# Side-chain swaps in a minibinder against a bacterial SnoaL-like protein

The binder covers a mostly helical surface near the N-terminus of a bacterial SnoaL-like domain-containing protein. This surface takes in the target's first helix, a polar loop, a short helix bearing positive charges, and a turn from much later in the chain. The binder is a helical protein of 83 residues that meets the target with its first and second helices.

Target sequence: MIEREQIIESYFESWINKNNVILRKIFDPDIIYSECYGPEYHGLHAIESWFEDWNKRGTVFVWSIKQFIHQGNLTAVEWYFKCEYEAEVGEFDGVSLIEFNNDNLIVNLKEFQSKIPHYYPYK

Starting binder sequence: RRYTASELQAIAAERLDANIEELGLNSRQETRFALIVHRLFYPRFAALRARSVGGTFSDAQVEERRAMLREVFREAREEYLAQ

Predicted complex (target, then binder):
């Protein structure tokens, strides 16, 4: 579990520092990555292309981990995210559901976002 | 000549693969070694990138980066082998 947390931490840090070196050592070649914005990437090469293309047009300012929940080969990570993409700020809470194989490579990753700020809807 | 961040990243990736091959690491060991390298490398690279001009690097910065990579991989191998 500690190694899996370090993998996820390193993955988030790769976006903060725009450093792609770790990607091919943490993702299974046949990874399926479902981004919270809707796109779904199939295979490590697709993720590498996405990382390069996205970073030409945006910057991730914050991707901070709130907690981990582990069961079997699955890890849920709750986080806060802030970026700028094509001059627009994106900011939200989220969760990733991450599946690891027996070699601790990520084979499936699904992102879910929650709008912020949260508010009390009653008077 | 100016160098891009991508050109510098490619050098780091090649050095990582060379170290993995030299050490004879299996898949799980590769990931563990790469995590050490990432932790040692990214703060140093972030500092260098903050001093870049328009996201590019001079010849002098490239040489600084090569020296930085030598230190990172030396330290990473020491840390990995101590485990």
């Amino acid at each position: 579990m500690i190694e899996r947390e370090q993998i996820i931490e390193s993955y988030f840090e790769s976006w903060i520092n725009k450093n792609n070196v770790i990607l091919r050592k943490i993702f299974d070649p046949d990874i399926i990555y479902s981004e919270c914005y809707g796109p779904e990437y199939h295979g490590l090469h697709a993720i590498e292309s996405w990382f390069e293309d996205w970073n030409k047009r945006g910057t991730v300012f914050v991707w901070s981990i709130k907690q981990f929940i582990h069961q079997g080969n699955l890890t849920a990570v709750e986080w806060y995210f802030k970026c700028e993409y094509e001059a627009e700020v994106g900011e939200f809470d989220g969760v990733s559901l991450i599946e690891f194989n027996n070699d601790n490579l990520i084979v499936n990753l699904k992102e879910f976002q929650s709008k912020i700020p949260h508010y009390y809807p009653y008077k | 000549r100016r160098y891009t961040a991508s050109e510098l990243q490619a050098i780091a990736a090649e050095r990582l693969d060379a170290n993995i091959e030299e050490l004879g690491l299996n898949s799980r060991q590769e990931t563990r070694f790469a995590l050490i390298v990432h932790r040692l490398f990214y703060p140093r690279f972030a500092a260098l990138r903050a001093r870049s001009v328009g996201g590019t690097f001079s010849d002098a910065q490239v040489e600084e980066r090569r020296a930085m990579l030598r230190e990172v991989f030396r330290e990473a191998r020491e840390e990995y082998l101590a485990q």

All structures and binding outcomes described here come from computational prediction, and none has been measured. Each step makes one or more swaps in the template, meaning the best design so far, and is judged against it. Swaps are always in the binder, and target residues are identified as such.

## Helix 1 and the target's basic patch

Step 1 is Asp17Asn, at a helix 1 aspartate that forms salt bridges with target Arg24 and Lys25. Predicted affinity falls sharply. The variant cannot be placed on the target with confidence, and since asparagine has nearly the same shape as aspartate, the missing negative charge is the likely cause.

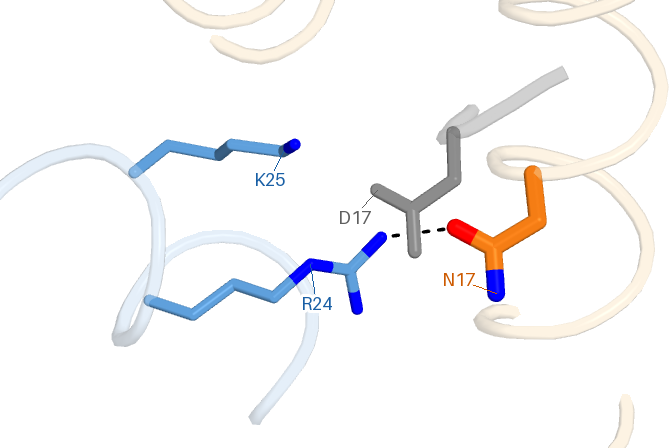
Asp17Asn beside target Arg24 and Lys25, with the old side chain in gray, the new one in orange and target residues in blue. In every panel, a dashed line is a polar contact in that particular model; a bond that most other predictions lack is treated as absent in the text.

Step 2, Gln9Asn, shortens a helix 1 side chain that hydrogen-bonds to the backbone of target Lys18 and rests against target Asn19. The variant is predicted to bind much more tightly and becomes the template. Asparagine keeps the same contacts, while binder Tyr42 gains a backbone hydrogen bond to target Asn17 and binder His38 and Arg49 give up some contacts. The shorter amide may let the loop settle better, although these small shifts do not fully explain so large a gain.

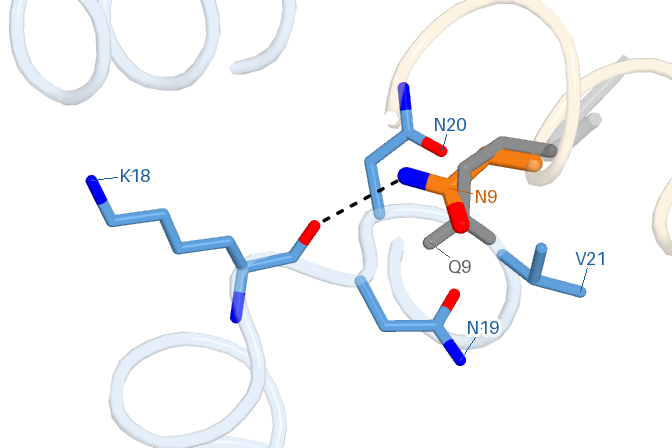
Gln9Asn with target Lys18, Asn19, Asn20 and Val21.

In step 3, Ala13Tyr enlarges a helix 1 residue whose backbone hydrogen-bonds to target Arg24. The calculation disfavors it. The tyrosine lies against target Asn20, Val21 and Arg24 and bonds to the backbone of that asparagine, but the salt bridge from binder Asp17 to the arginine disappears. The added surface probably does not repay the lost charge pair.

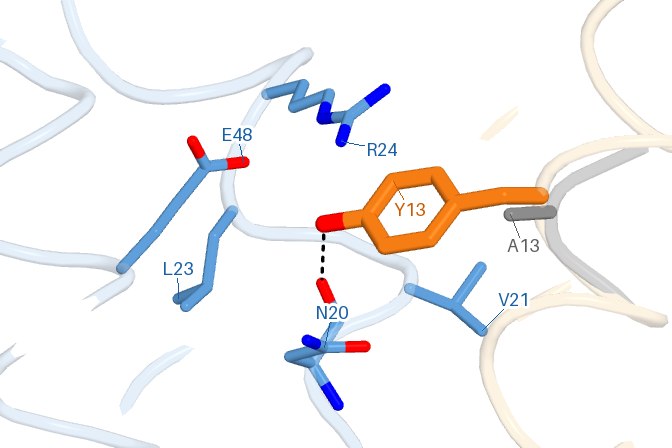
Ala13Tyr among target residues including Asn20, Val21 and Arg24.

Step 4 is Ala12Gly+Glu30Gln. The alanine, on helix 1, only grazes target Val21, and the glutamate, on helix 2, forms a salt bridge with target Lys25. Computed binding goes up, and both swaps are carried forward. Gly12 remains marginal, Gln30 hydrogen-bonds to the lysine, and binder Ser6 gains a hydrogen bond to target Glu52. Binder Asp17 now pairs only with target Arg24. The lysine seems adequately served by a neutral partner, but neither swap can be credited alone.

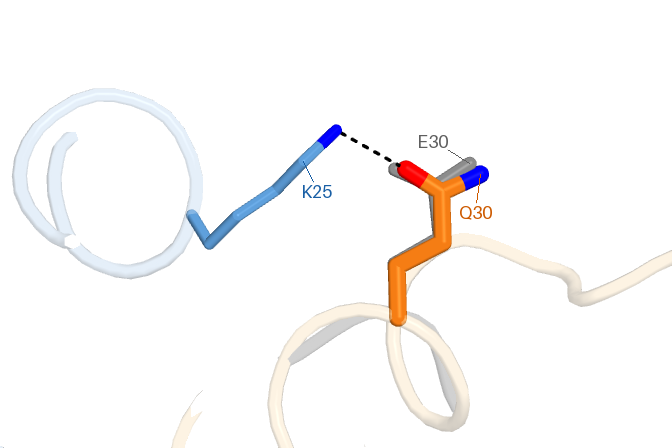
Glu30Gln next to target Lys25.

## The center of the interface and the polar loop

Step 5, Asp17Trp+His38Arg, replaces the partner of target Arg24 together with a helix 2 histidine that sits against target Ser10 and hydrogen-bonds to target Glu13. The pair is strongly disfavored by the calculation, and no reliable binding arrangement emerges. Losing the aspartate could suffice, as in step 1, so the effect of the long arginine remains unknown.

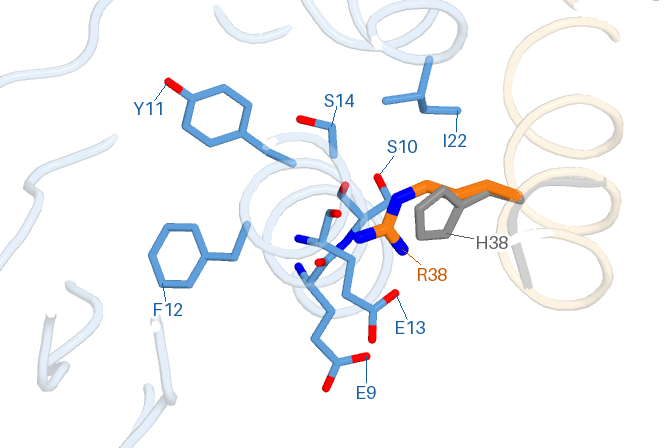
His38Arg, overlaid on the template's pose, near target Ser10, Glu13, Ser14 and Ile22.

Ala5Thr+Phe41Gln, step 6, alters residues that scarcely reach the loop: the helix 1 alanine near target Lys18 and the helix 2 phenylalanine near target Asn19. Predicted affinity rises, and the template takes on both swaps. Thr5 packs against the lysine, Gln41 hydrogen-bonds to target Asn17 and Asn19, and binder Phe45 also comes to rest on the latter. Fuller coverage of the polar loop plausibly accounts for the gain, though each swap's share is unresolved.

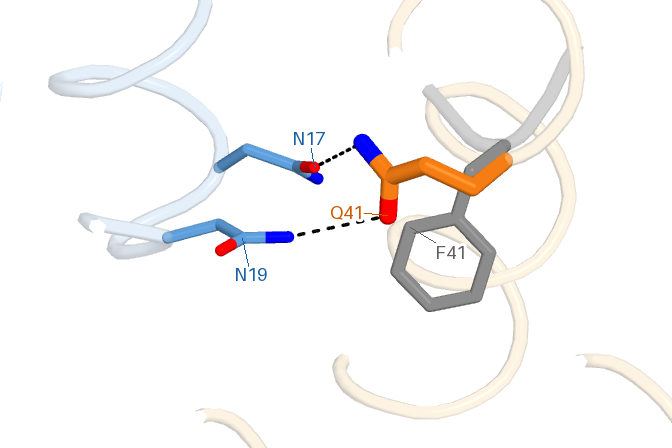
Phe41Gln facing target Asn17 and Asn19.

Step 7 is Tyr42Phe+Asp59Glu. The helix 2 tyrosine lies against target Glu13 and Asn17, while the aspartate, on helix 3, has no lasting contact with the target. Computed binding is about the same, so the template stays. The phenylalanine keeps the ring's contacts and adds target Ile16, and Glu59 remains out of contact. The tyrosine hydroxyl appears dispensable.

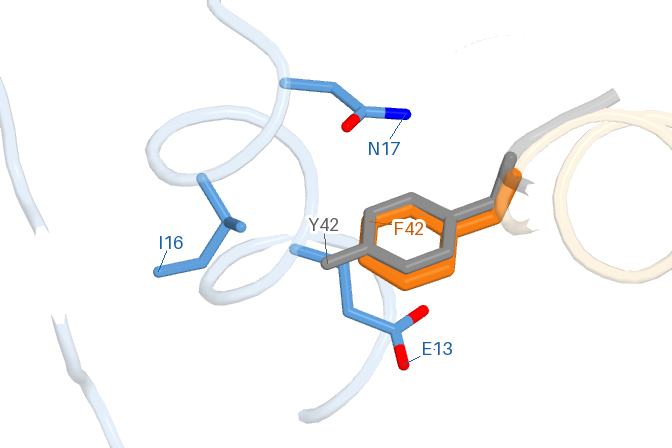
Tyr42Phe with target Glu13, Ile16 and Asn17.

## Around target Lys25 and the neighboring turn

Step 8 combines Leu16Tyr+Arg28Asn. The helix 1 leucine packs against target Val21 and Lys25, and the helix 2 arginine bonds to the backbone of target Asn102 while lying along target Asp103 and Asn104. The variant is predicted to bind far more weakly. Tyr16 touches the same residues as the leucine, whereas Asn28 all but loses the turn. A crowded ring, a shortened reach or both could be responsible.

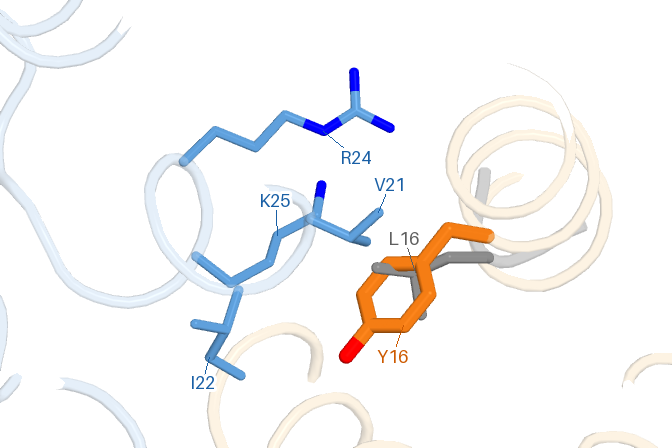
Leu16Tyr beside target Val21, Ile22, Arg24 and Lys25.

In step 9, Thr31Asn changes a helix 2 residue that touches target Ile7 and hydrogen-bonds to the backbone of target Lys25. The swap is predicted to be harmful. Asparagine preserves the hydrogen bond but loses the isoleucine, which suggests that this site uses both the hydroxyl and the methyl group of threonine.

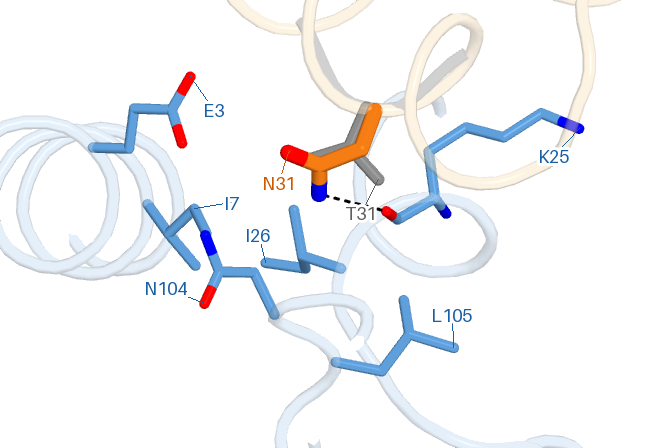
Thr31Asn among target residues including Ile7, Lys25 and Ile26.

## The loop from target Asn17 to Asn19

Step 10 is Asn9Tyr+Tyr42Phe. The asparagine bonds to the backbone of target Lys18 and touches target Asn19, and the tyrosine rests on target Glu13 and Asn17. Computed binding goes down steeply, leaving no dependable model of the complex. Because Tyr42Phe is tolerated in step 7, suspicion falls on the bulky ring at position 9, where even glutamine does less well than asparagine.

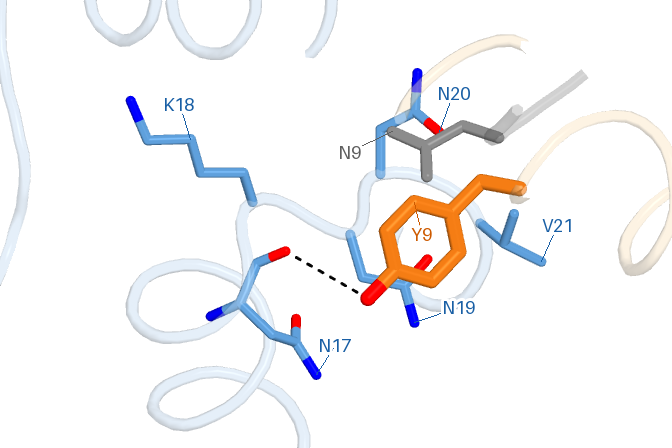
Asn9Tyr alongside target residues Asn17 through Val21.

Gln41Thr+Tyr42His, step 11, replaces the glutamine bonded to target Asn17 and Asn19 and the adjacent ring on target Glu13 and Asn17. Predicted affinity holds level, and the template is retained. Thr41 hardly reaches the loop, but binder His42 and Arg49 make new hydrogen bonds to target Asn17. These may offset the bonds lost with the glutamine.

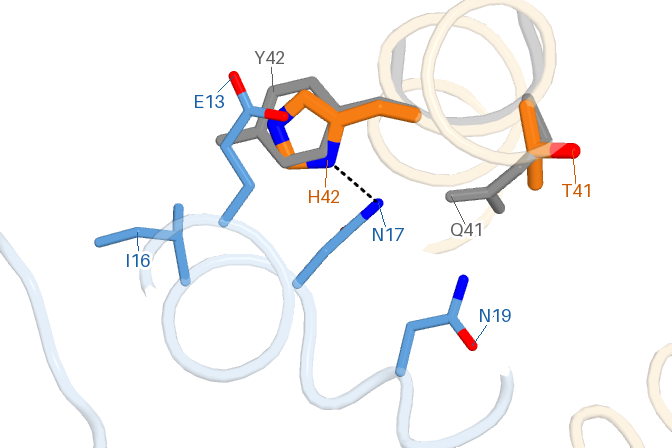
Gln41Thr+Tyr42His with target Glu13, Ile16, Asn17 and Asn19.

Step 12, Tyr42His+Phe45Asn, repeats the histidine swap and replaces a helix 2 phenylalanine that covers target Asn17 and Asn19. This design is predicted to bind more weakly. His42 again bonds to target Asn17, but Asn45 no longer reaches target Asn19, and binder Gln41 loses its bond to target Asn17. Given step 11, the missing ring at position 45 is the likelier cause.

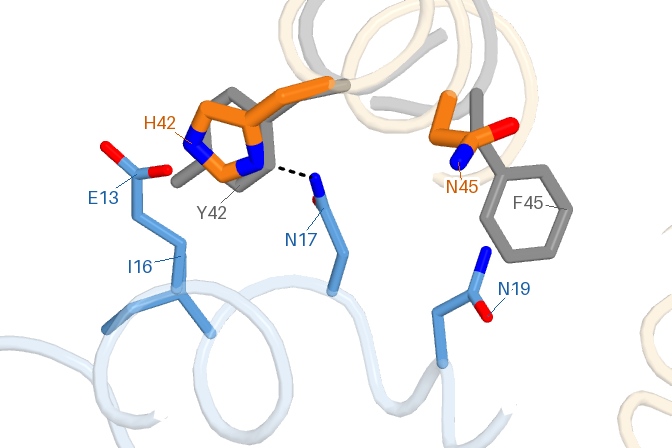
Tyr42His+Phe45Asn near target Glu13, Ile16, Asn17 and Asn19.

Step 13 makes Gly12Tyr+Gln41Arg, at the glycine that skims target Val21 and the glutamine that bonds to the loop's asparagines. Predicted affinity falls a long way. Tyr12 presses against target Asn19 and Val21, Arg41 makes almost no contact, and binder Thr5, Leu16 and Phe45 all lose some packing. The larger side chains may push the binder out of register with the loop, though their effects cannot be separated.

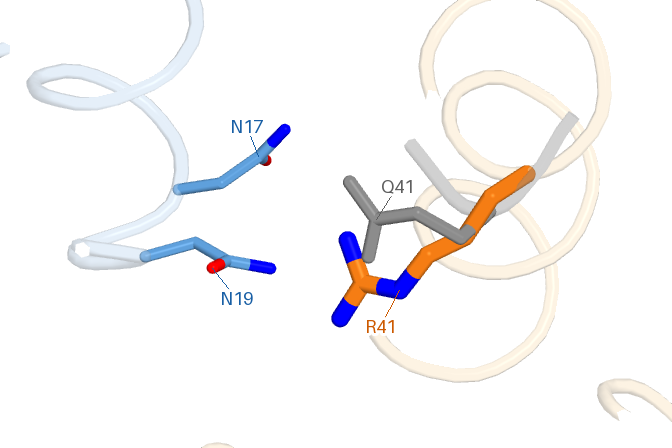
Gln41Arg beside target Asn17 and Asn19.

## Along helix 2 and the rim of the site

Step 14 is Arg28Lys+Tyr42His, changing the arginine that spans target Asn102 to Asn104 and the tyrosine on target Glu13 and Asn17. The pair is predicted to be harmless but brings no gain, and is not adopted. Lys28 keeps only target Asp103, while His42 hydrogen-bonds to target Asn17. Either the arginine's backbone bond matters little or the new bonds at the loop compensate.

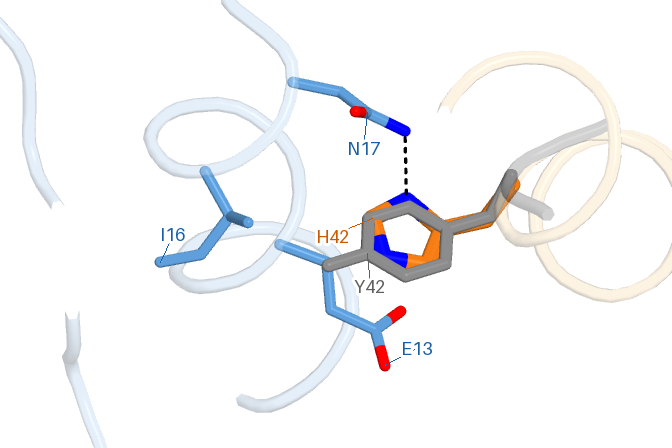
Tyr42His next to target Glu13, Ile16 and Asn17.

In step 15, Arg49Glu reverses the charge of a helix 2 residue that bonds to the backbone of target Ile16 and Asn17 and lies close to the similarly charged target Lys18. Computed binding goes down. Although a glutamate might be expected to attract the lysine, it forms no stable contact. Arginine's reach and its ability to donate hydrogen bonds to backbone carbonyls apparently outweigh the nearby like charge.

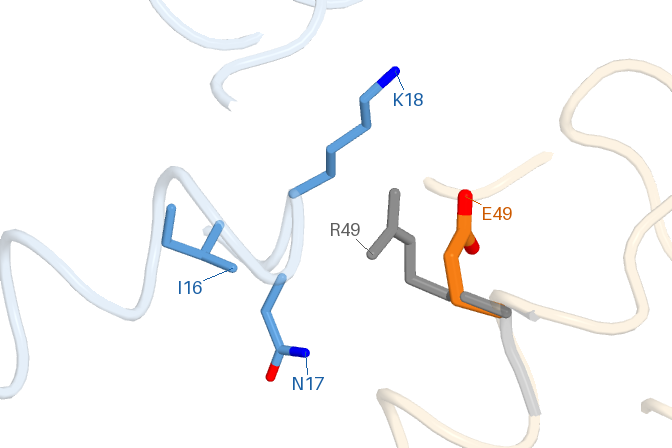
Arg49Glu with target Ile16, Asn17 and Lys18.

Ser27Thr+Phe45Tyr, step 16, modifies a helix 2 serine that brushes target Asp103 and Leu105, along with the ring over target Asn17 and Asn19. The calculation shows no clear preference, and the template stands. Thr27 packs against the residues that serine only brushed, and Tyr45 retains target Asn19, but binder Gln41 loses its hydrogen bonds to the loop. Gains at one end of the helix may balance losses at the other.

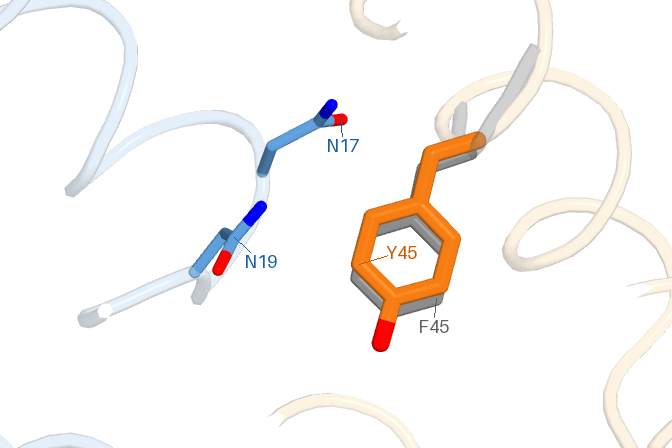
Phe45Tyr facing target Asn17 and Asn19.

Step 17 is Thr31Met+His38Asn. The threonine contacts target Ile7 and the backbone of target Lys25, and the histidine contacts target Ser10 and Glu13. The combination is disfavored by the calculation. Met31 touches target Glu3, Ile7 and Lys25 but lacks the backbone hydrogen bond, and Asn38 leaves target Glu13 to bond with target Ser10. Either lost hydrogen bond could underlie the decline.

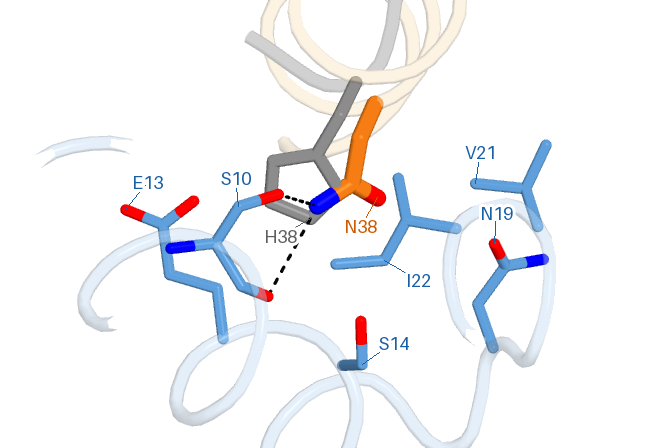
His38Asn among target residues including Ser10, Glu13, Val21 and Ile22.

Step 18, Ser6Asp+Arg28Phe, changes a helix 1 serine at the fringe of target Glu52 and the arginine on the target's turn. Predicted affinity is essentially unchanged, and neither swap is kept. Asp6 brings a like charge up against the glutamate, while Phe28 packs against target Asp103 and Asn104 without the backbone bond. Together with step 14, this suggests that size matters more than charge at position 28.

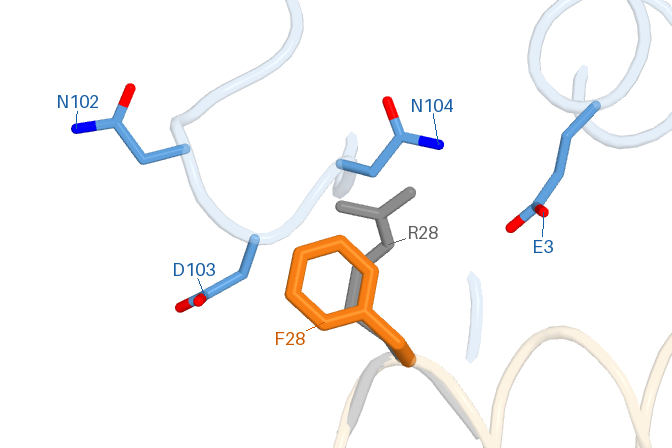
Arg28Phe beside target Glu3, Asn102, Asp103 and Asn104.

In step 19, Leu35Tyr replaces a helix 2 leucine nestled against target Gln6 and Ile7. The swap is predicted to be very harmful, and the binder's position on the target becomes uncertain. There is probably too little room between the helices for a longer, rigid ring with a polar tip.

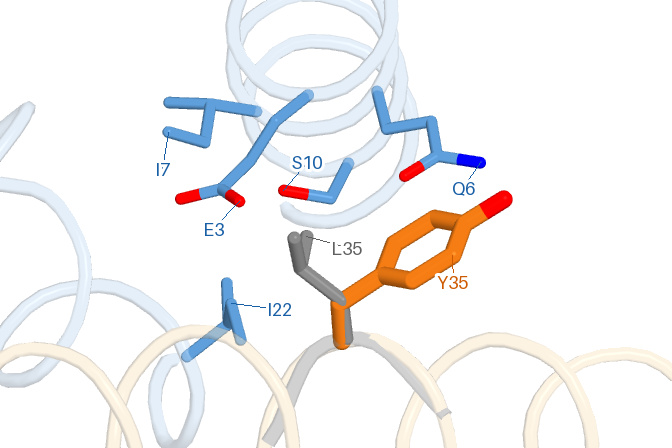
Leu35Tyr, overlaid on the template's pose, near target Gln6, Ile7, Ser10 and Ile22.

## The interface as a whole

The best design of the series is the template from step 6, which carries Ala5Thr+Gln9Asn+Ala12Gly+Glu30Gln+Phe41Gln. It is predicted to bind far more tightly than the starting design, and its interface is modelled with confidence.

Final binder sequence: RRYTTSELNAIGAERLDANIEELGLNSRQQTRFALIVHRLQYPRFAALRARSVGGTFSDAQVEERRAMLREVFREAREEYLAQ

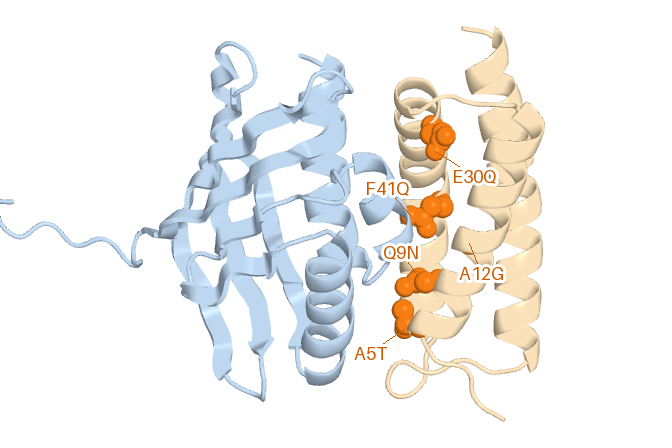
The final complex, with the target in pale blue, the binder in pale orange and the side chains that differ from the start as orange spheres.

At the basic patch, the predictions favor an acidic side chain at binder position 17, paired with target Arg24, while neutral Gln30 is an acceptable partner for target Lys25. Against the target's first helix they favor leucine at position 35 and threonine at position 31, where packing and a hydrogen bond come from one small residue. Binder Leu16 and His38 also seem worth keeping, although the evidence comes only from paired swaps.

Around the polar loop, the predictions favor a short amide at binder position 9 and arginine at position 49, both bonding to the target's backbone. Paired swaps also support threonine at position 5, glutamine at 41 and an aromatic ring at 45. Position 42 appears to accept several kinds of ring, and position 28 several large side chains.

The changes to avoid, by these predictions, are removing the charge at binder position 17, reversing it at 49, and placing a bulky residue such as tyrosine at 13 or 35, and probably at 9, 12 or 16. On this surface, computed binding tends to reward close fit and well-placed polar groups over added bulk.